The target was a CARD domain-containing protein.

Target sequence: MRESFEKQKRLLHDRYGAFSMEDRRRILCYLRKKNILTYRQMERLKHELLRLESKRVQCELDGNEVQAEAVESKILKKKEQFLKVLAQNKK

Starting nanobody (numbered sequentially along the chain, as is the target): QVQLVESGGGLVQAGGSLRLSCAASGSAWVPWFWGWYRQAPGKQRELVAAIIIFQQWTYADSVKGRFTLSRDNAKNTVYLQMNSLKPEDTAVYYCNVENDSAYWGQGTQVTVSS

Structure prediction before any mutation:
């Protein structure tokens, strides 16, 4: 379970790296102009990821590994959502 | 593997400025998160400033207008320019990056005297 989860994180990272910084900026700029609802969802997702990253950090500092892993699972799902939108708008 | 090297901390008088640097190993990766946290004695570590997902920027409310985060892609380095420093900014500042995993720097002390 933990090793499968870490493998999923590595695969997600590789998919993320397939987008250049300029490609990703262009996609977000396009969404802001052509699909404001999706752009606003991406902004909300950004704020959620910030909150979850901060929570994960605090859980790790407190030694609460169970809660830290639960938060990491939520982070992974949010990152997958982000990549889905990017892939749908790659061109 | 990512290795982070922090520099630029020190002692400064209130109203002064410091610039923190965080250099990352590796040239071909693009992080989900790259930024700075800080931790004062007896307090929780808090986010200060970060570049998040595709060069979107964020700052803690307490530092907006005073701190500026920037990135030099050629040097694979982020900088935190800290102006108008207050005693309340005294803390250990930690660089943090998230790629396939979370990586932390060793921390650099910033002390602001009144």
């Amino acid at each position: 379970m933990r090793e499968s989860f870490e493998k999923q994180k590595r695969l997600l990272h590789d998919r993320y790296g397939a987008f250049s910084m300029e490609d990703r900026r262009r996609i977000l700029c396009y969404l802001r102009k052509k699909n404001i609802l999706t752009y606003r969802q991406m902004e909300r997702l950004k704020h959620e990821l910030l909150r979850l990253e901060s929570k994960r950090v605090q859980c790790e500092l407190d030694g609460n590994e169970v809660q830290a892993e639960a938060v990491e699972s939520k982070i992974l799902k949010k990152k997958e959502q982000f990549l889905k939108v990017l892939a749908q708008n790659k061109k | 593997q990512v290795q982070l090297v922090e520099s630029g901390g020190g002692l400064v008088q209130a109203g002064g400025s410091l610039r923190l640097s965080c250099a990352a190993s590796g040239s071909a990766w693009v992080p989900w998160f790259w930024g700075w946290y800080r931790q004062a004695p007896g307090k929780q570590r808090e986010l200060v400033a970060a570049i998040i997902i595709f060069q979107q920027w964020t700052y803690a409310d307490s530092v907006k207008g005073r701190f500026t985060l920037s990135r030099d892609n050629a040097k694979n380095t982020v900088y935190l320019q800290m102006n108008s420093l207050k005693p309340e900014d005294t803390a250990v500042y930690y660089c943090n990056v998230e790629n396939d995993s979370a990586y932390w720097g060793q921390g650099t002390q910033v002390t602001v005297s009144s």

All structures and changes in binding described here were computed, not measured.

## Round 1: E98I+D100Y

Checked in silico, E98I+D100Y looked like a wash, and the starting design remained the current lead. In the binder's CDR3, Glu98 had formed salt bridges with the target's Arg56 and Lys79 while sitting near the like-charged Glu53. Isoleucine removed both attraction and repulsion, and only grazed the surface. Tyr100 kept the old aspartate's contact with target His13, adding packing on Arg10 and a backbone hydrogen bond to Lys9. Gains and losses may have cancelled.

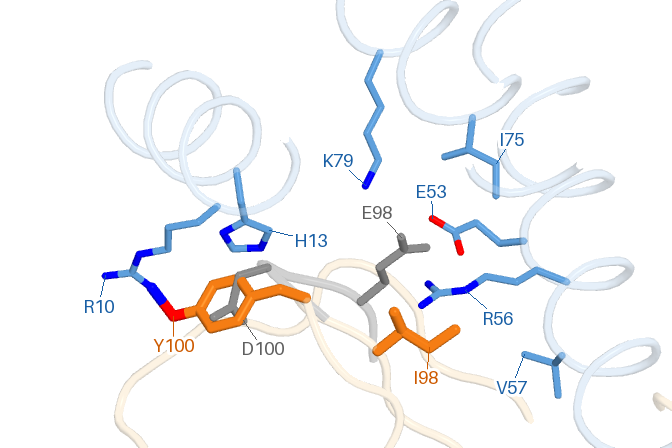
E98I+D100Y near target Arg10, His13, Glu53, Arg56 and Lys79, with old side chains in gray, new ones in orange and target residues in blue. Here and below, any dashes link polar atoms that lie close in one sampled model; a bond that most other predictions lack is treated as absent in the text.

## Round 2: F54L

The F54L variant's predicted affinity seemed about the same as the current lead's, so the swap was not kept. Phe54, in the binder's CDR2, had rested against target Tyr16 and Arg24, while leucine touched only Arg24. The aromatic ring apparently contributed little that a smaller hydrophobic group could not.

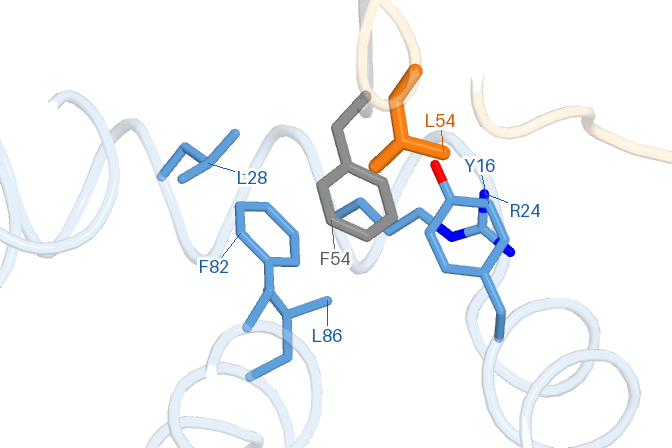
F54L with target Tyr16, Arg24, Leu28 and Phe82.

## Round 3: F54D

In the F54D variant, predicted recognition of the target was greatly improved, and it became the current lead. Where phenylalanine had merely leaned on target Arg24, aspartate formed a salt bridge with it and also packed against Met21. The binder's CDR1 gained contacts too, with Ala28 making a backbone hydrogen bond to target His13 and Val30 meeting Gly17. Pairing the arginine's positive charge was probably worth more than covering it with a hydrophobic group.

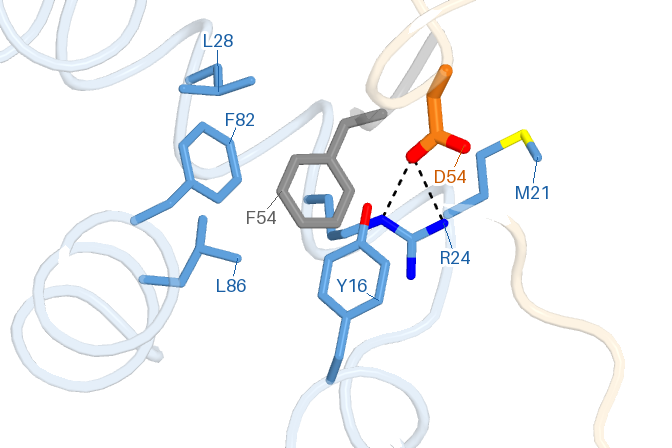
F54D with target Tyr16, Met21 and Arg24.

## Round 4: W32F

W32F was predicted to make the binder hold the target far less well, and was discarded. Trp32, in CDR1, had nestled among the target's Leu12, Tyr16, Leu49, Phe82 and Lys79, a largely hydrophobic site. Phenylalanine no longer reached Leu49 or Phe82, and the salt bridge from binder Glu98 to target Arg56 also disappeared. A single ring seemed too small for the space.

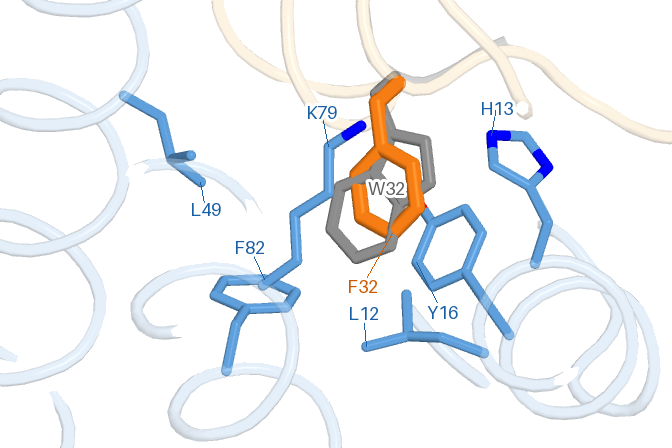
W32F among target Leu12, Tyr16, Leu49, Lys79 and Phe82.

## Round 5: W32I

As far as predicted binding went, W32I was severely detrimental, and the current lead stood. With isoleucine in place of the tryptophan, the binder could not be placed on the target with confidence, so there were no new contacts to read. Hydrophobicity alone was apparently no substitute for the broad, flat indole ring.

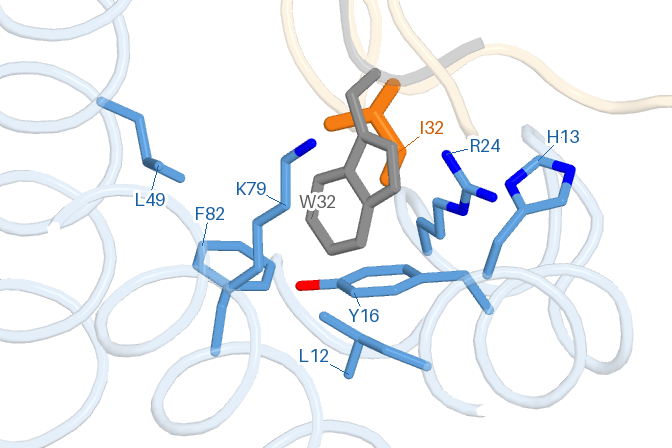
W32I with target Leu12, Tyr16, Leu49 and Phe82.

## Round 6: D54H+N99L

D54H+N99L was flagged as probably looser than the current lead in the model, and was dropped. His54 still touched target Met21 but lacked the salt bridge to Arg24. In CDR3, Leu99 stayed against target His13 without the hydrogen bonds that asparagine had made. Both swaps gave up polar interactions, so either could have caused the decline.

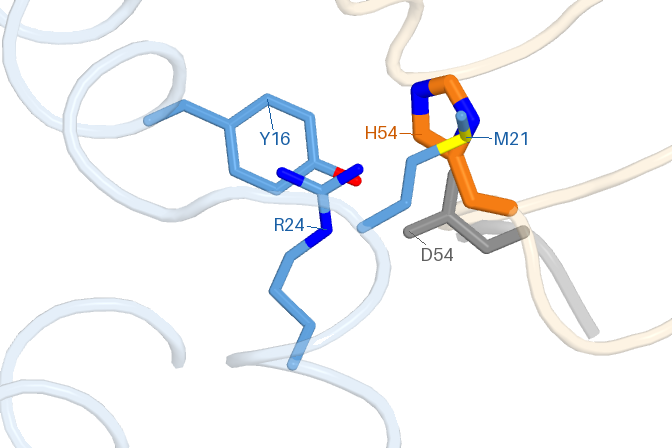
D54H beside target Tyr16, Met21 and Arg24.

## Round 7: A28V+S101Y

A computational check of A28V+S101Y suggested a downgrade, and neither swap was kept. In CDR3, Ser101 had only brushed target Lys9, whereas tyrosine packed against Glu6 and hydrogen-bonded to it. However, Val28 in CDR1 lost alanine's backbone hydrogen bond to target His13, and binder Asn99 lost its own backbone bond to that residue. The new contact may not have made up for a looser hold on His13.

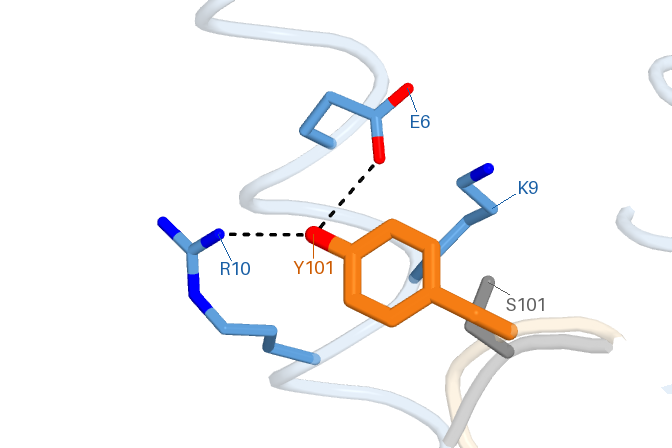
S101Y near target Glu6, Lys9 and Arg10.

## Round 8: D54Q

The D54Q variant's computed affinity came out lower than the current lead's, so Asp54 stayed. Glutamine preserved the packing on target Met21 and still reached Arg24, but through a neutral hydrogen bond instead of a salt bridge. The binder also lost backbone bonds to target His13 and its salt bridge to Arg56. This suggested that position 54 benefited from the charge itself, beyond simple polarity.

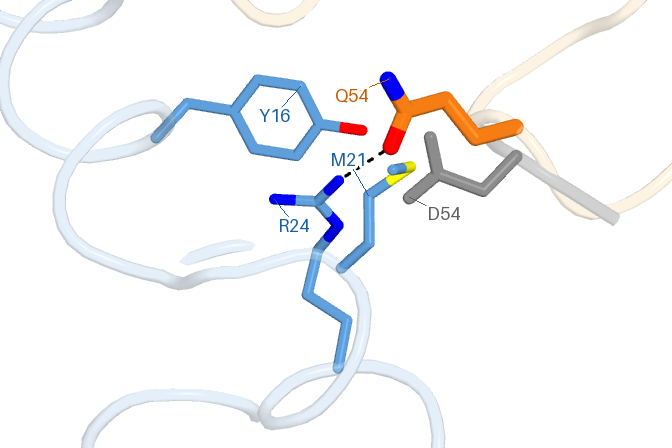
D54Q beside target Tyr16, Met21 and Arg24.

## Round 9: W32P

In the W32P variant, modelled recognition of the target was far poorer, and the swap was rejected. As with isoleucine, no reliable bound arrangement emerged. Proline offers little surface to replace the tryptophan's packing between target Leu12, Tyr16 and Phe82, and its constrained backbone may also have distorted CDR1.

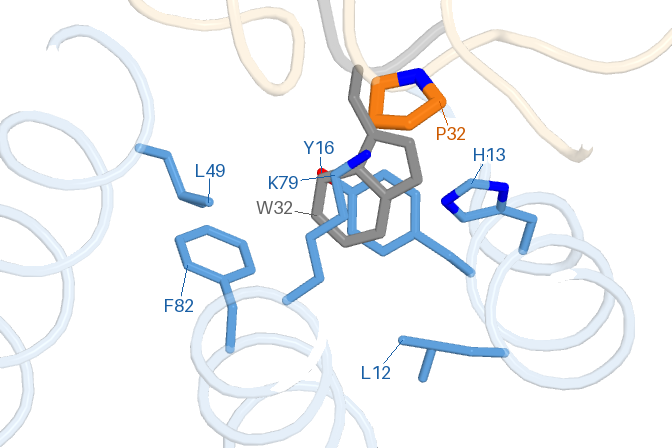
W32P with target Leu12, Tyr16, Leu49 and Phe82.

## Round 10: A28G+I53Y

A28G+I53Y left the binder with weaker predicted binding, and the current lead was unchanged. Gly28 made no lasting contact, giving up the backbone bond to target His13. In CDR2, Ile53 had packed on target Lys46 and Phe82; tyrosine kept Lys46 but exchanged Phe82 for Tyr16 and Leu49. Binder Trp32 lost Leu49 at the same time, so the larger ring may have crowded it, although the glycine's effect could not be separated out.

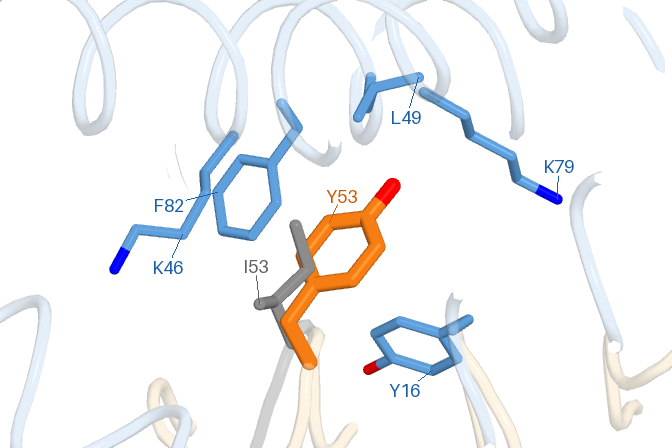
I53Y among target Tyr16, Lys46, Leu49 and Phe82.

## Round 11: I53L+D100T

For predicted binding, I53L+D100T was detrimental, and the pair was set aside. Leu53 added target Tyr16 and Leu49 to isoleucine's contacts, but binder Trp32 came away from Leu49 and Phe82. Thr100 touched target Arg10 as well as His13, while removing a negative charge. Competition with the tryptophan and the lost charge were both plausible causes.

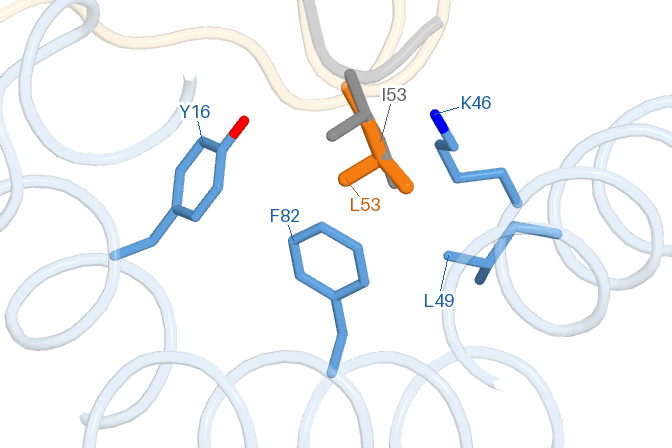
I53L among target Tyr16, Lys46, Leu49 and Phe82.

## Round 12: D100E

The model flagged D100E as probably tighter, and this variant became the current lead. The contacts did not explain why: glutamate packed on target His13 just as aspartate had, and binder Asn99 even lost its backbone bond there. The longer side chain might have placed its charge more favorably toward the target's Lys9 and Arg10, but no salt bridge appeared.

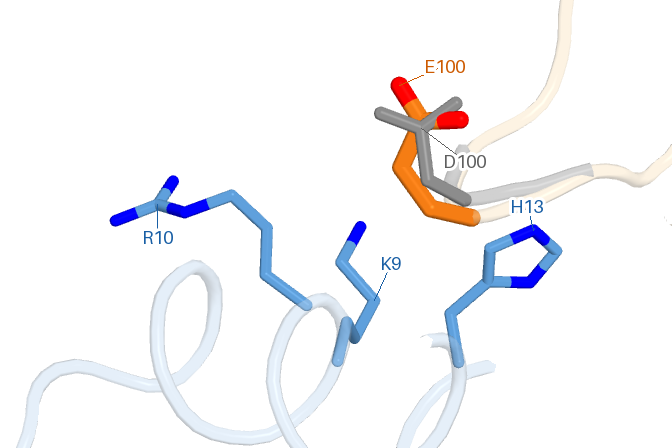
D100E near target Lys9, Arg10 and His13.

## Round 13: D54F+N99Y

Tested in silico, D54F+N99Y looked like a major downgrade and went no further. The restored Phe54 lay against target Arg24 and Leu28, with no salt bridge. Tyr99 packed on target His13 but lacked asparagine's hydrogen bond. Undoing the swap from round 3 probably accounted for much of the fall, though the tyrosine may have added to it.

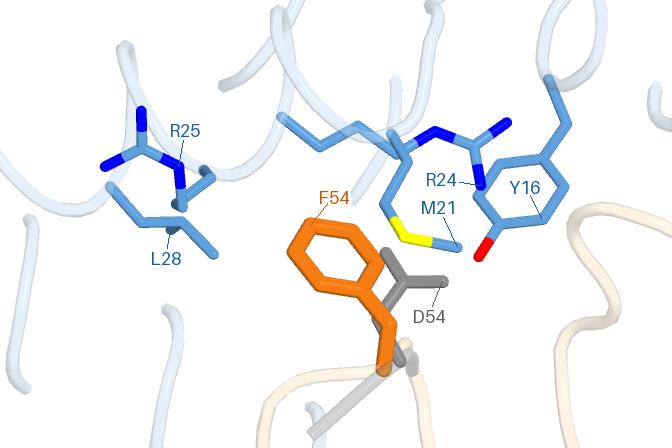
D54F with target Met21, Arg24 and Leu28.

## Round 14: D54W

The D54W variant's affinity was predicted to be lower than the current lead's, and it was not carried forward. Tryptophan packed against both Met21 and Arg24 on the target but could not supply a countercharge. Even a large aromatic surface seemed an incomplete replacement for the salt bridge.

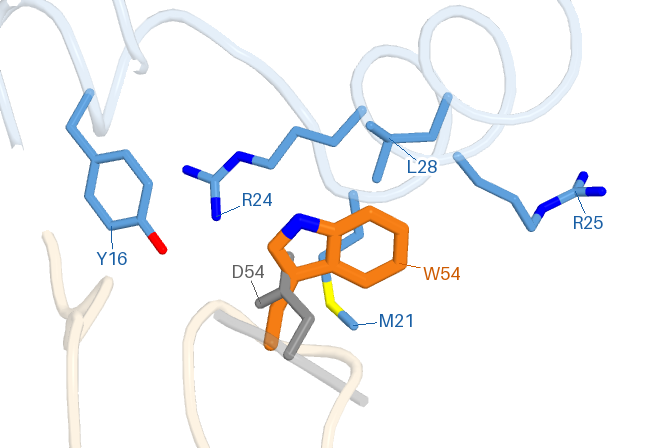
D54W with target Met21, Arg24 and Leu28.

## Round 15: D54G

With D54G, computed recognition of the target was much poorer, and Asp54 was again retained. Glycine kept neither the salt bridge to target Arg24 nor the packing on Met21, and framework Asn73 of the binder also lost touch with Met21. Glutamine and tryptophan had at least maintained contact here, which may explain their smaller penalties.

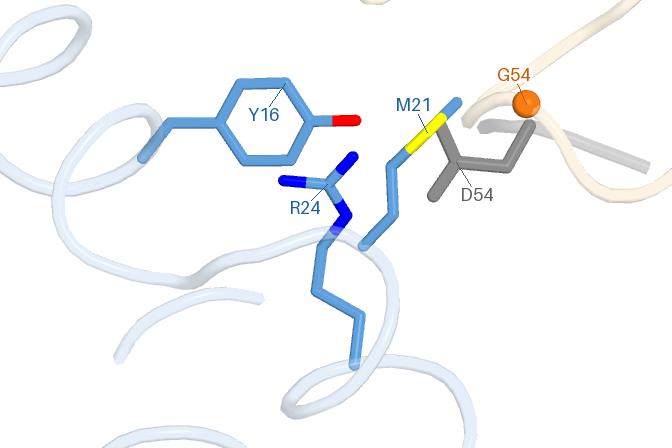
D54G near target Tyr16, Met21 and Arg24.

## Round 16: F33Q+A102E

F33Q+A102E was predicted to make the binder grip the target far better, and the pair joined the current lead. In CDR1, Gln33 packed on target Leu50 and Glu53, as phenylalanine had. In CDR3, Ala102 had scarcely reached target Arg56, but glutamate formed a salt bridge with it, despite the like-charged Glu60 nearby.

The wider interface shifted too. Binder Val30 took over from Ala28 in making a backbone bond to target His13, and binder Trp32 traded Leu49 and Phe82 for Leu83. The new salt bridge was an appealing explanation, but neither swap was tried alone, so the gain belonged to the pair.

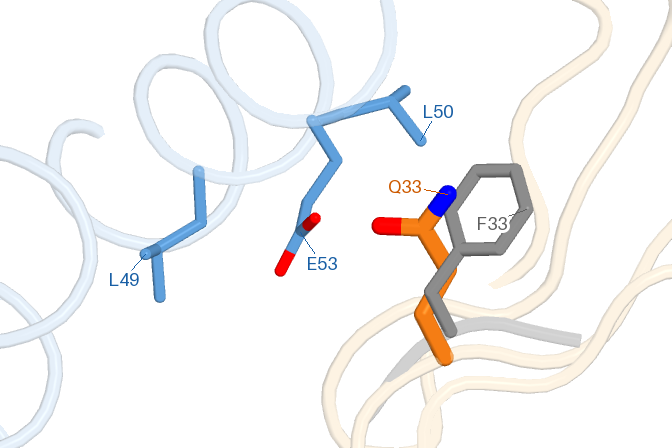
F33Q beside target Leu49, Leu50 and Glu53.

## Round 17: E100N

In terms of modelled binding, E100N was harmful, so Glu100 stayed. Asparagine packed on target His13 just as glutamate had, leaving no change in contacts to account for the result. It is both shorter and uncharged, and either difference could have mattered near the target's basic Lys9 and Arg10.

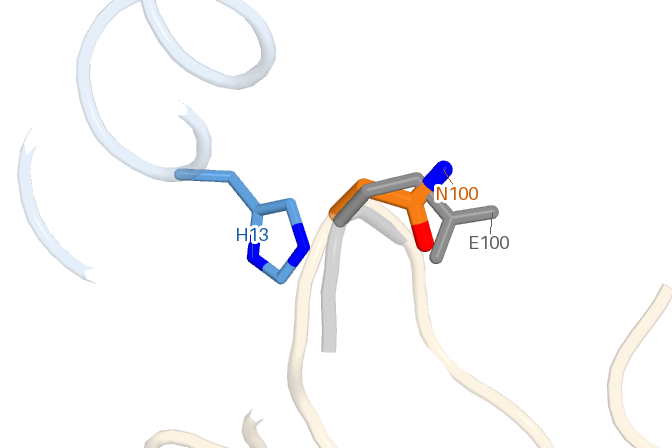
E100N against target His13.

## Round 18: V30D

V30D was flagged as probably indistinguishable from the current lead in predicted binding, and was not adopted. In CDR1, aspartate kept valine's backbone bond to target His13 and its packing on Tyr16, lost Gly17, and gained a salt bridge to Arg24. Binder Asp54 already paired with that arginine, so a second acid may have offered too little to outweigh the lost packing and the cost of shedding water.

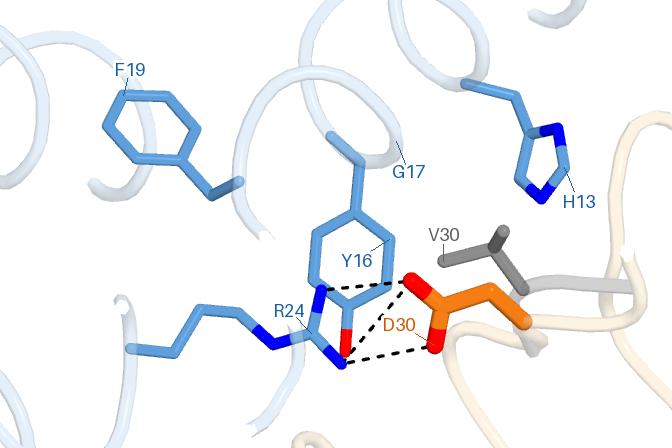
V30D with target His13, Tyr16, Gly17 and Arg24.

## What this target wants from a binder

The best design was the one from round 16, carrying F33Q+F54D+D100E+A102E. It had a confidently modelled interface and was predicted to bind far better than the starting nanobody.

Final sequence: QVQLVESGGGLVQAGGSLRLSCAASGSAWVPWQWGWYRQAPGKQRELVAAIIIDQQWTYADSVKGRFTLSRDNAKNTVYLQMNSLKPEDTAVYYCNVENESEYWGQGTQVTVSS

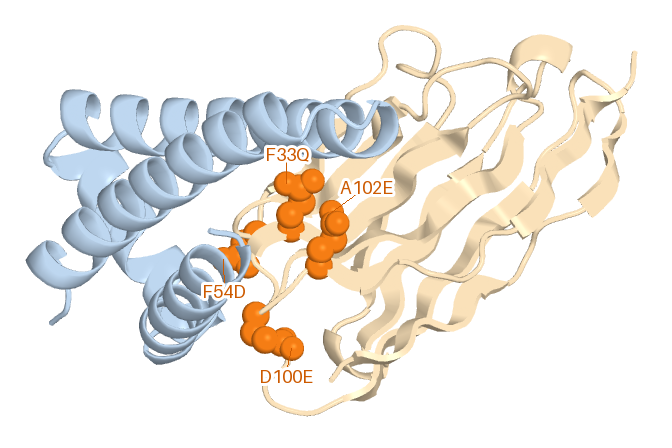
The whole final complex, with the target in pale blue, the binder in pale orange and the side chains that differ from the start as orange spheres.

Above all, the predictions favored a large aromatic anchor accompanied by well-placed acids. The anchor was the binder's Trp32, which ended up against target Leu12, Tyr16, Lys79 and Leu83, and every smaller replacement tried fared far worse. At binder position 54, they favored aspartate facing target Arg24 over all the hydrophobic and neutral polar alternatives tried, and over glycine.

In CDR3, glutamate was preferred to aspartate or asparagine at position 100, for reasons the contacts left open. Glu102 joined Glu98 in pairing with target Arg56, though its benefit was seen only together with Gln33. Around target His13, the favored design retained the binder's hydrogen-bonding Asn99, with Ala28 and Ile53 also left in place, but changes at those three positions were only tested in pairs. Framework Tyr37, Arg45 and Trp104 covered the target's Val57 and Leu61 and were never varied.

The predictions argued against shrinking Trp32, removing the charge at 54 or 100, and, more tentatively, crowding the tryptophan from position 53. Extra contacts did not guarantee a gain, and a second acid directed at target Arg24 brought no predicted benefit.